Scientist: The target is a ribosomal-protein-alanine N-acetyltransferase from Propioniciclava, possibly just one domain of it. The site is a mostly helical surface bordered by loops near both ends of the chain, and the binder is a nanobody.

Target sequence: MSPRLARLADAPHIAALEESFPTGRWSLDAWTQEMTSHRAQVLVEGDGESVPLGVAAFSVAGETCDLNRVIVAPAARRGGVALRLLLGGLAWAEEQGATQMMLEVEDGNEPALALYQQIGFVTLARRANYYGPGRDALVMALPLGEQA

Starting nanobody: QVQLVESGGGLVQAGGSLRLSCAASGNIFRLNLMGWYRQTPGSQRELVATILARNFDSAGNTNYVDSVKGRFTISGDNAKNTVYLQMSSLKPEDTAVYYCNLWDARGIGSDENNYWGQGTQVTVSS

The two are predicted to dock like this:
């Protein structure tokens, strides 16, 4: 299976995927706005007829692309879905002229940290207590472009 | 346009080993995902293993289908533009045509995002 550009018809299925996560959900309207934004890219892996295997949202501002959200269905984890979505976002970011991609991830999210480090993301900063007392965010970046 | 050429297939007894090679013509982009698929007659191609091109020379980001974990190893050599599949402890159910694949994330939304080799036959006799 391979990622594709999300279409507006995907939004209800993506919102259904969000219901597998107890917190941090984006609304149907938020996903719809992301899909229609000129400065954003939403990629989905799925057949378009049911809850997708995964979805990711990226946006560009100036020379920085942000990974804004990535979610993968629990049953589809460790199948490379997140990796393929990230590679798609990185390719898009370079096409948009971004010189880096940035993301935030909770310190202690070992599967996500391992994936980002394997791709080449490095930690630039720590945001203390971002997710609550003692729950820090790591700010990670990956340089983009032919020389990176 | 990338062209992929597989080699290293053949007939081998159960428990034996083979090494498949996939030589790529042209430049491999660092965010390409390369891999091996296999197919038996009347079935769809099945993923076997993948490797991220930027990590060929290190402990790369590799994934394997459960049926081959611990028996098959995917690796790459950037200097030779080549990906390998080392197959050990081969079983008759590993008999298939093995295809090299390159997936290019820059081609999302077009037909130009998947490249396939011609395939190489692996036959494992009992």
């Amino acid at each position: 299976m391979s990622p594709r550009l999300a279409r507006l018809a995907d939004a209800p299925h993506i919102a259904a995927l969000e219901e597998s996560f107890p917190t941090g959900r984006w609304s149907l309207d938020a996903w719809t706005q992301e899909m229609t934004s000129h400065r954003a890219q939403v990629l989905v892996e799925g057949d378009g007829e049911s809850v997708p295997l995964g979805v990711a949202a990226f946006s560009v501002a100036g020379e920085t692309c942000d990974l804004n959200r990535v979610i993968v269905a629990p049953a589809a984890r460790r199948g490379g879905v997140a990796l393929r979505l990230l590679l798609g976002g990185l390719a898009w970011a370079e096409e948009q002229g971004a010189t880096q991609m940035m993301l935030e991830v909770e310190d202690g999210n070992e599967p996500a940290l391992a994936l980002y480090q394997q791709i080449g993301f490095v930690t630039l900063a720590r945001r203390a207590n971002y997710y609550g007392p003692g729950r820090d965010a790591l700010v990670m970046a990956l340089p983009l472009g032919e020389q990176a | 346009q990338v062209q992929l050429v597989e080699s290293g297939g053949g007939l081998v007894q159960a428990g034996g080993s083979l090494r498949l090679s996939c030589a790529a013509s042209g430049n491999i982009f660092r965010l390409n995902l390369m891999g091996w698929y296999r197919q038996t007659p009347g079935s769809q191609r099945e993923l076997v293993a993948t490797i991220l091109a930027r990590n060929f020379d290190s402990a790369g980001n590799t994934n394997y289908v459960d049926s081959v974990k611990g028996r098959f190893t995917i690796s790459g050599d950037n200097a030779k533009n080549t990906v390998y599949l080392q197959m050990s402890s081969l079983k008759p159910e590993d008999t298939a045509v093995y295809y090299c694949n390159l997936w290019d994330a820059r081609g999302i939304g077009s037909d130009e995002n998947n490249y396939w080799g011609q395939g190489t036959q692996v036959t494992v006799s009992s």

How do the two meet?

Colleague: Nothing here is measured: the structures are predicted, and each effect is judged by a computed score for the interface. Numbering runs sequentially along each chain, not by an antibody scheme.

The binder's Leu31, Leu52, Trp103 and Ala105 gather around target Leu87. Binder Arg30 forms a salt bridge with target Glu94, while Arg54 and Asn55 in CDR2 hydrogen-bond to the target's backbone. Each step starts from the best design so far and is compared with it.

Scientist: What does Leu31Thr/Leu33Ser in CDR1 do?

Colleague: Predicted affinity falls sharply. Leu31 lay against target Leu87 and Leu90, and Leu33 grazed the same helix. With smaller, polar replacements, the binder cannot be placed reliably. Lost hydrophobic contact is a likely cause, though neither edit can be singled out.

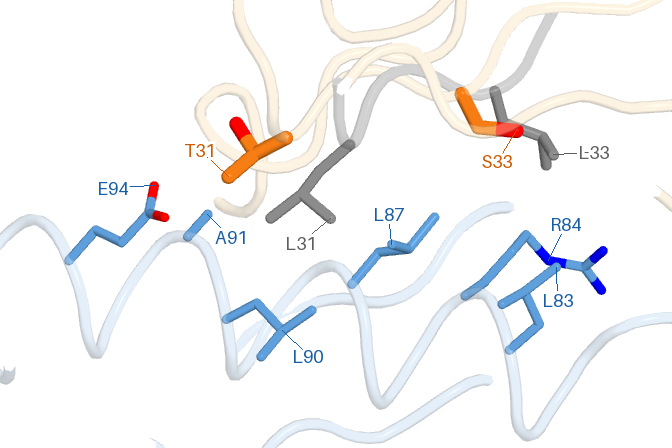
Leu31Thr/Leu33Ser near target Leu83, Leu87 and Leu90, with old side chains gray, new ones orange and target residues blue. Each close-up shows one of several predicted models, with close polar atoms joined by dashes; the text goes by what most predictions agree on, which may be fewer bonds.

Scientist: And Trp103Ile/Ala105Trp in CDR3?

Colleague: That is a far poorer predicted binder. Trp103 hydrogen-bonded to target Ser2 and covered Pro3, Arg84 and Leu87, with binder Ala105 also on that leucine. Moving the large ring to position 105 may spoil the fit, but the new arrangement is too uncertain to read.

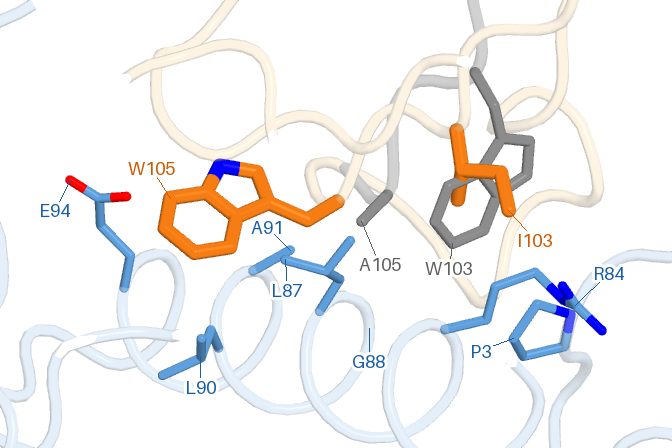
Trp103Ile/Ala105Trp with target Pro3, Arg84, Leu87 and Ala91.

Scientist: How does Phe29Tyr/Met34Val in CDR1 fare?

Colleague: It is expected to enhance affinity, and both edits are kept. Phe29 only brushed target Glu94, whereas tyrosine, with its added hydroxyl, hydrogen-bonds to it. Position 34 has no lasting target contact before or after, but could affect the loop's shape, so the credit stays with the pair.

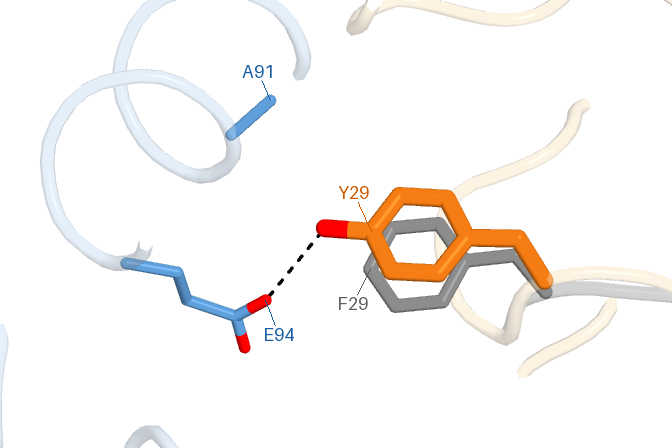
Phe29Tyr beside target Ala91 and Glu94.

Scientist: What about Ala105Tyr in CDR3?

Colleague: It is predicted to be very harmful. Tyrosine keeps alanine's contact with target Leu87 and adds Pro3, Arg84 and Gly88. However, binder Trp103 loses its hydrogen bond to target Ser2 and its contact with Pro3, and binder Leu33 leaves target Leu83. The ring seems to compete for space that Trp103 uses.

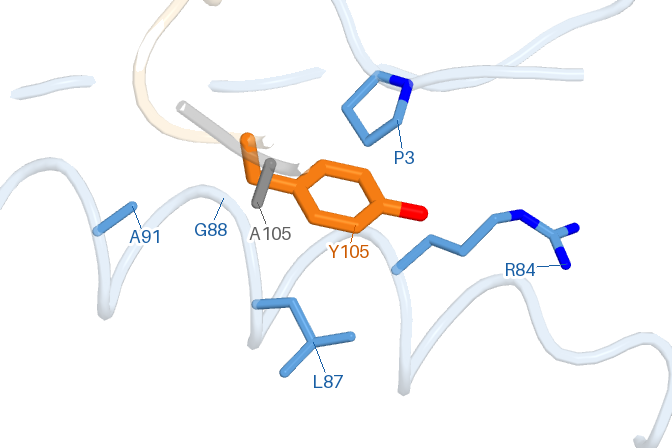
Ala105Tyr among target Pro3, Arg84, Leu87 and Gly88.

Scientist: What happens with Leu33Gln in CDR1?

Colleague: Predicted affinity falls. In the best design so far, Leu33 rests on target Leu83, while glutamine only skims that residue, Arg84 and Leu87. A polar amide is probably a poor partner for those leucines.

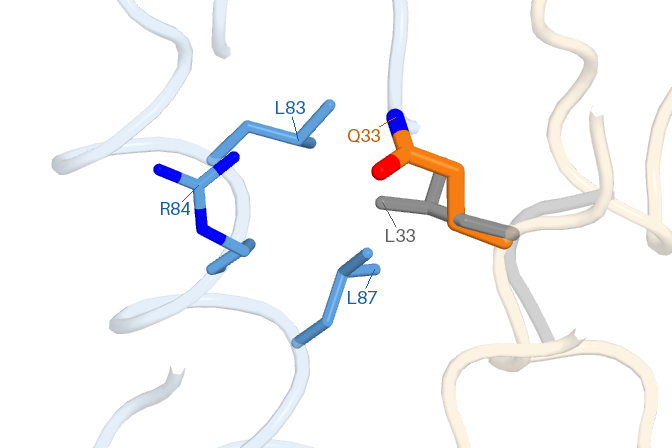
Leu33Gln facing target Leu83, Arg84 and Leu87.

Scientist: And Tyr29His, in the same loop?

Colleague: The score is about level, so tyrosine stays. Histidine loses the hydrogen bond to target Glu94, while binder Leu31 and Arg106 gain contact with target Ala91. Either those gains compensate, or the bond matters little.

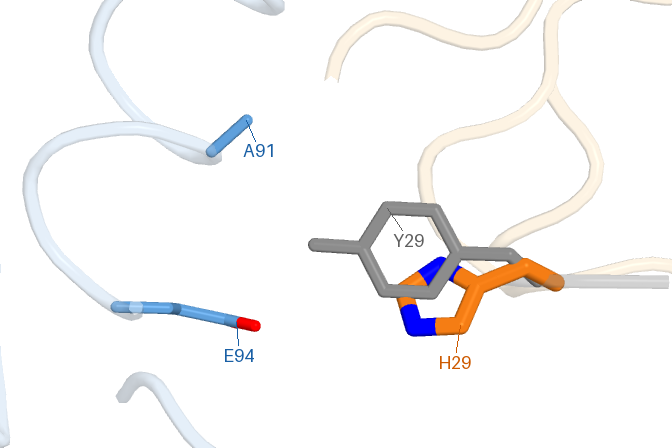
Tyr29His near target Ala91 and Glu94.

Scientist: What is the effect of Trp103Phe in CDR3?

Colleague: It is predicted to be harmless, but brings no gain and is not kept. Phenylalanine cannot make the hydrogen bond to target Ser2, yet still covers Pro3, Arg84 and Leu87. That suggests the aromatic surface matters more than the bond.

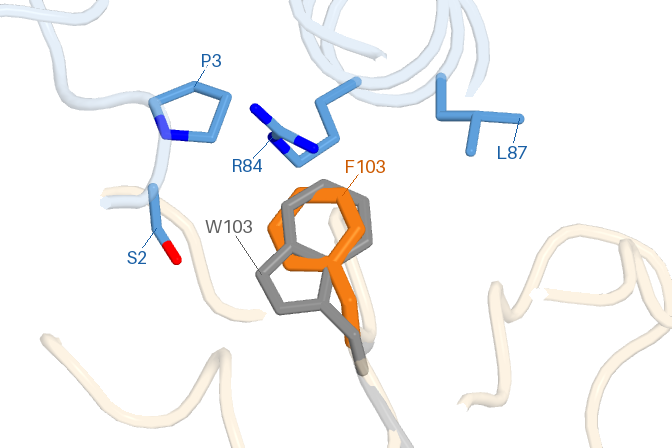
Trp103Phe with target Ser2, Pro3, Arg84 and Leu87.

Scientist: And Trp103Ser?

Colleague: It is expected to reduce affinity. The small, polar serine holds none of tryptophan's contacts. Binder Tyr29 picks up target Ala91, and binder Arg30 bonds to the backbone of target Ala148, but these apparently cannot replace the ring.

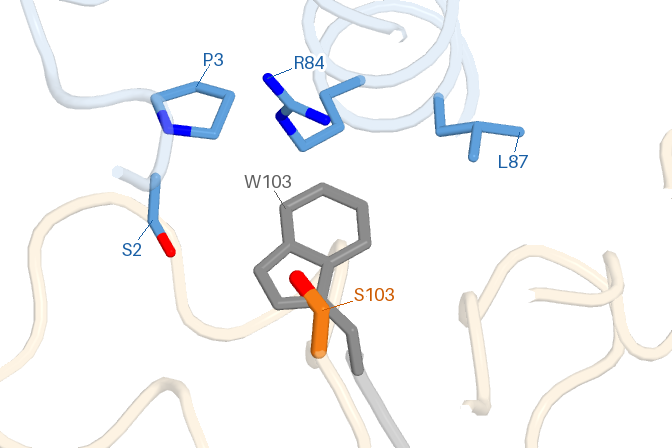
Trp103Ser beside target Ser2, Pro3, Arg84 and Leu87.

Scientist: How about Arg30Lys in CDR1?

Colleague: Predicted affinity is essentially unchanged, and arginine remains. Lysine preserves both the salt bridge to target Glu94 and the hydrogen bond to the backbone of target Gly145. Either long, positive side chain appears to serve.

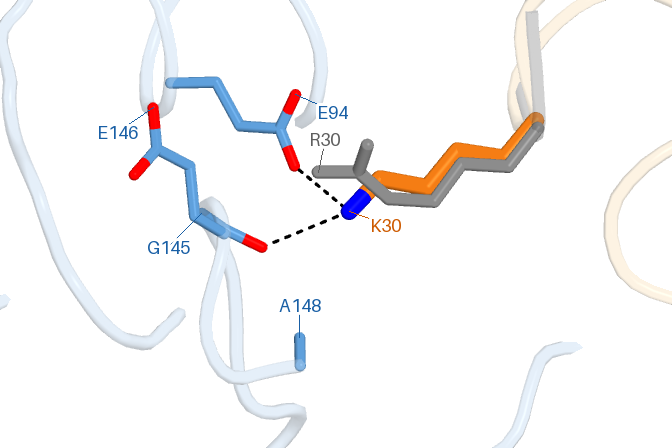
Arg30Lys with target Glu94 and Gly145.

Scientist: What comes of Trp103Glu/Ile108Thr in CDR3?

Colleague: The design is far inferior by the score. Of tryptophan's target partners, glutamate retains only Arg84, without forming a salt bridge. Threonine keeps isoleucine's contacts with target Pro3 and Leu43 but loses Arg4. Both edits remove nonpolar surface, so both may contribute.

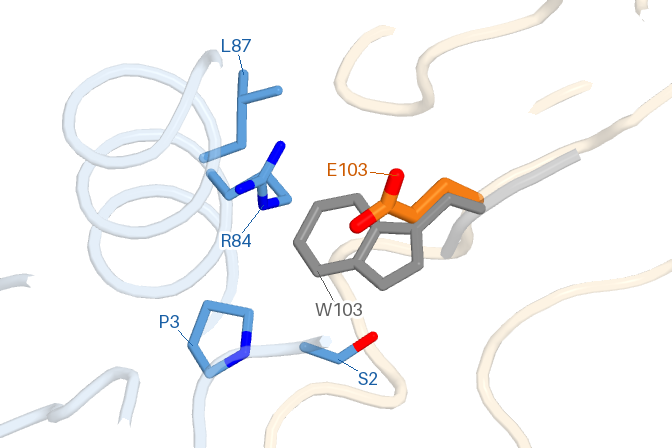
Trp103Glu near target Ser2, Pro3, Arg84 and Leu87.

Scientist: And Trp103Asn on its own?

Colleague: Predicted affinity drops steeply. Asparagine makes only a glancing contact with target Arg84, giving up Ser2, Pro3 and Leu87. This again points to a need for a broad hydrophobic face, although the contacts don't explain why it fares worse than serine.

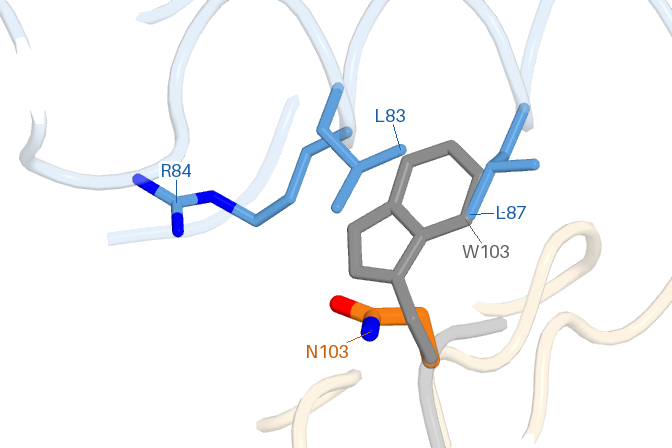
Trp103Asn near target Leu83, Arg84 and Leu87, with the old binder laid onto the new pose.

Scientist: What does Arg30Tyr/Leu31Pro do in CDR1?

Colleague: It gives a much poorer predicted binder. Tyr30 lies against target Leu90 and Glu94, but lacks arginine's salt bridge and its bond to target Gly145. Pro31 hardly reaches the target, where leucine covered Leu87 and Leu90. Binder Tyr29 also loses its hydrogen bond. Lost charge, lost packing or a loop bent by proline could each be responsible.

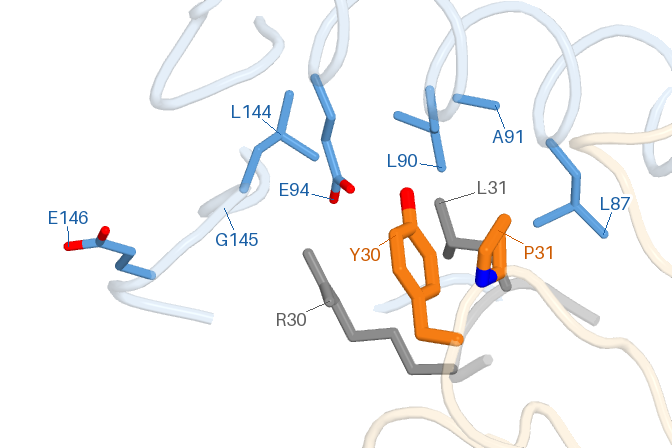
Arg30Tyr/Leu31Pro with target Leu87, Leu90, Glu94 and Gly145.

Scientist: How does Asn113Thr in CDR3 turn out?

Colleague: It is predicted to be helpful and is carried forward. Asparagine hydrogen-bonded to target Ser2, which threonine only grazes. Meanwhile, binder Trp103 settles against that serine, and binder Asn55 gains a hydrogen bond to the backbone of target Gln118. The benefit may be indirect, since threonine's own contact doesn't account for it.

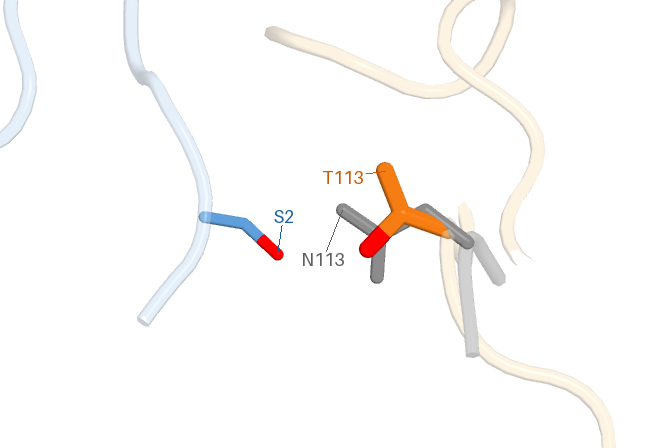
Asn113Thr beside target Ser2.

Scientist: And Arg106Ile, also in CDR3?

Colleague: That is expected to reduce affinity greatly. Arginine scarcely met target Ala91, and isoleucine has no stable contact, yet the binder shifts. Its Leu33 and Tyr37 now engage target Gln118, while its Tyr29, Leu52 and Arg54 lose their links to target Glu94, Leu87 and Ile119, respectively. Arginine may support the loop's conformation, but its direct contact leaves the cause unclear.

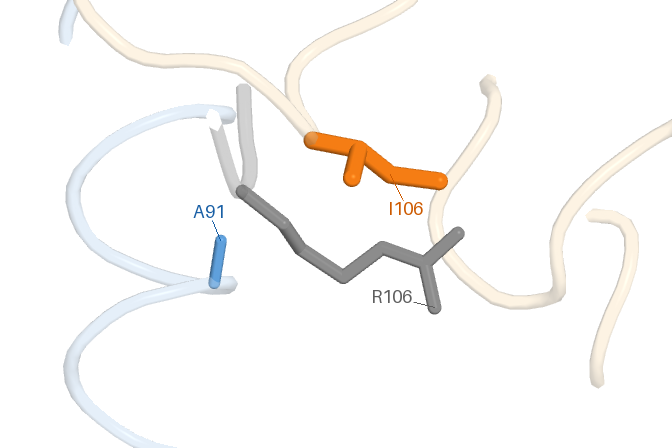
Arg106Ile near target Ala91.

Scientist: What about Tyr29Arg in CDR1?

Colleague: It is neither superior nor inferior by the score, so Tyr29 is retained. Arg29 replaces the hydrogen bond to target Glu94 with a salt bridge, but binder Arg30 loses its own bridge there. The glutamate seems simply to change partners.

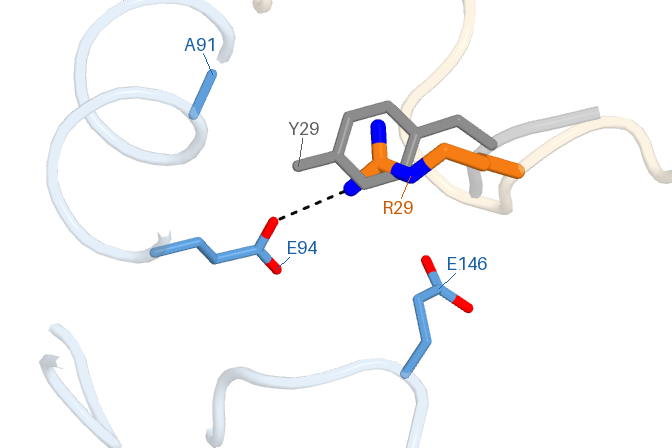
Tyr29Arg with target Ala91, Glu94 and Glu146.

Scientist: What follows from Arg54Lys in CDR2?

Colleague: Predicted affinity holds steady, and the edit is left out. Like arginine, lysine donates a hydrogen bond to the backbone of target Ile119. It also leans on that residue, and the backbone of binder Asn61 bonds to target Gln118, with no evident benefit.

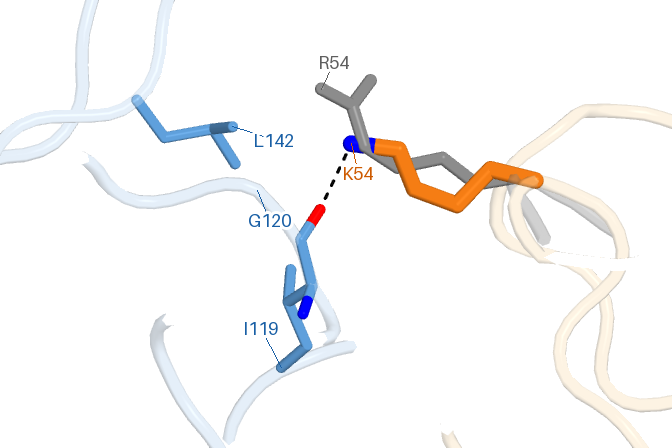
Arg54Lys beside target Ile119, Gly120 and Leu142.

Scientist: And Gly109Lys in CDR3?

Colleague: It is predicted to be neutral, so glycine stays. Glycine made only faint contact with target Leu5, whereas lysine lies along it and forms a salt bridge with target Glu95. The cost of ordering and desolvating a flexible, charged side chain may cancel those gains.

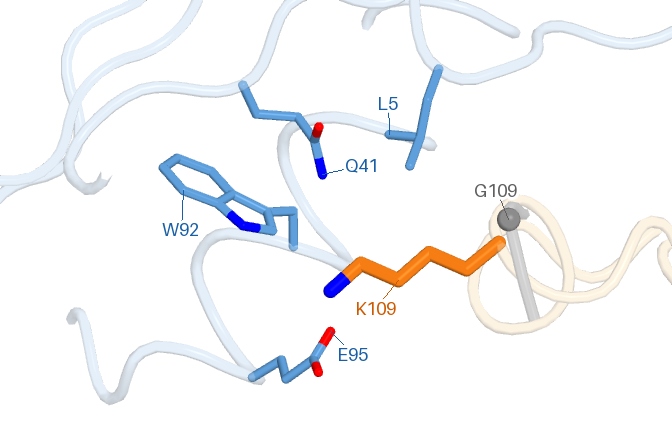
Gly109Lys with target Leu5 and Glu95.

Scientist: What does Ala105Pro do in that loop?

Colleague: Predicted affinity rises, and the edit is kept. Proline holds alanine's contact with target Leu87 and extends to Ala91. Binder Leu31 also gains target Ala91, and binder Arg30 bonds to the backbone of target Gly145. The compact ring plausibly adds nonpolar surface without tyrosine's crowding, and may stiffen the loop.

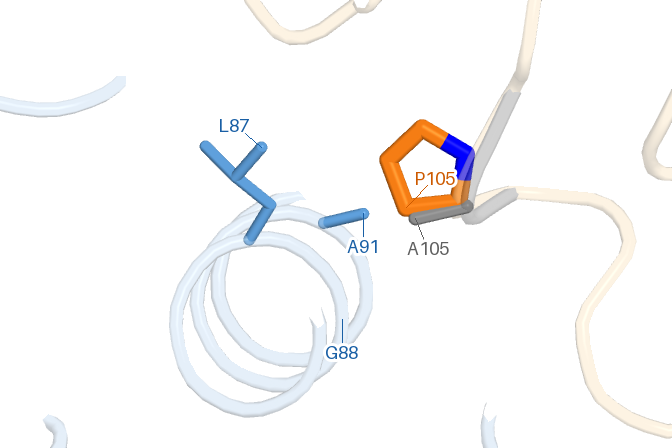
Ala105Pro near target Leu87, Gly88 and Ala91.

Scientist: Which design is best overall?

Colleague: The one carrying Phe29Tyr/Met34Val/Ala105Pro/Asn113Thr. It is a far better predicted binder than the start, with a confidently modelled interface in which its Thr113 does hydrogen-bond to target Ser2.

Final sequence: QVQLVESGGGLVQAGGSLRLSCAASGNIYRLNLVGWYRQTPGSQRELVATILARNFDSAGNTNYVDSVKGRFTISGDNAKNTVYLQMSSLKPEDTAVYYCNLWDPRGIGSDETNYWGQGTQVTVSS

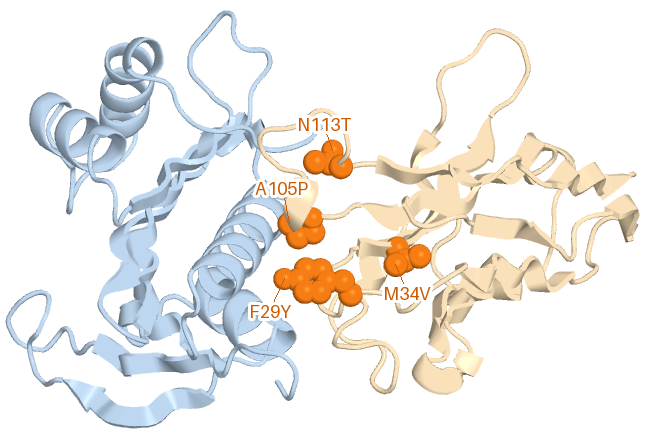
The whole final complex, with the target pale blue, the binder pale orange and side chains that differ from the start as orange spheres.

Scientist: So what does this target want from a binder?

Colleague: The predictions favor hydrophobic cover around target Leu87, supplied by binder Leu31, Leu33, Leu52, Trp103 and Pro105, with binder Ile108 extending it to target Pro3 and Leu43. Position 103 does best with an aromatic ring, either tryptophan or phenylalanine. Position 105 suits a compact side chain, with proline ahead of alanine.

Around that core, the favored designs have arginine or lysine at binder position 30 for target Glu94, and either one at 54 for the backbone of target Ile119. Position 29 accepts tyrosine, histidine or arginine, and threonine is preferred to asparagine at 113.

The predictions argue against polar replacements at binder positions 33 and 103, a bulky aromatic at 105, and isoleucine in place of Arg106, however little that arginine seems to touch. An extra salt bridge at the edge brings no predicted gain, so the priority is a closely fitted, uncrowded hydrophobic core.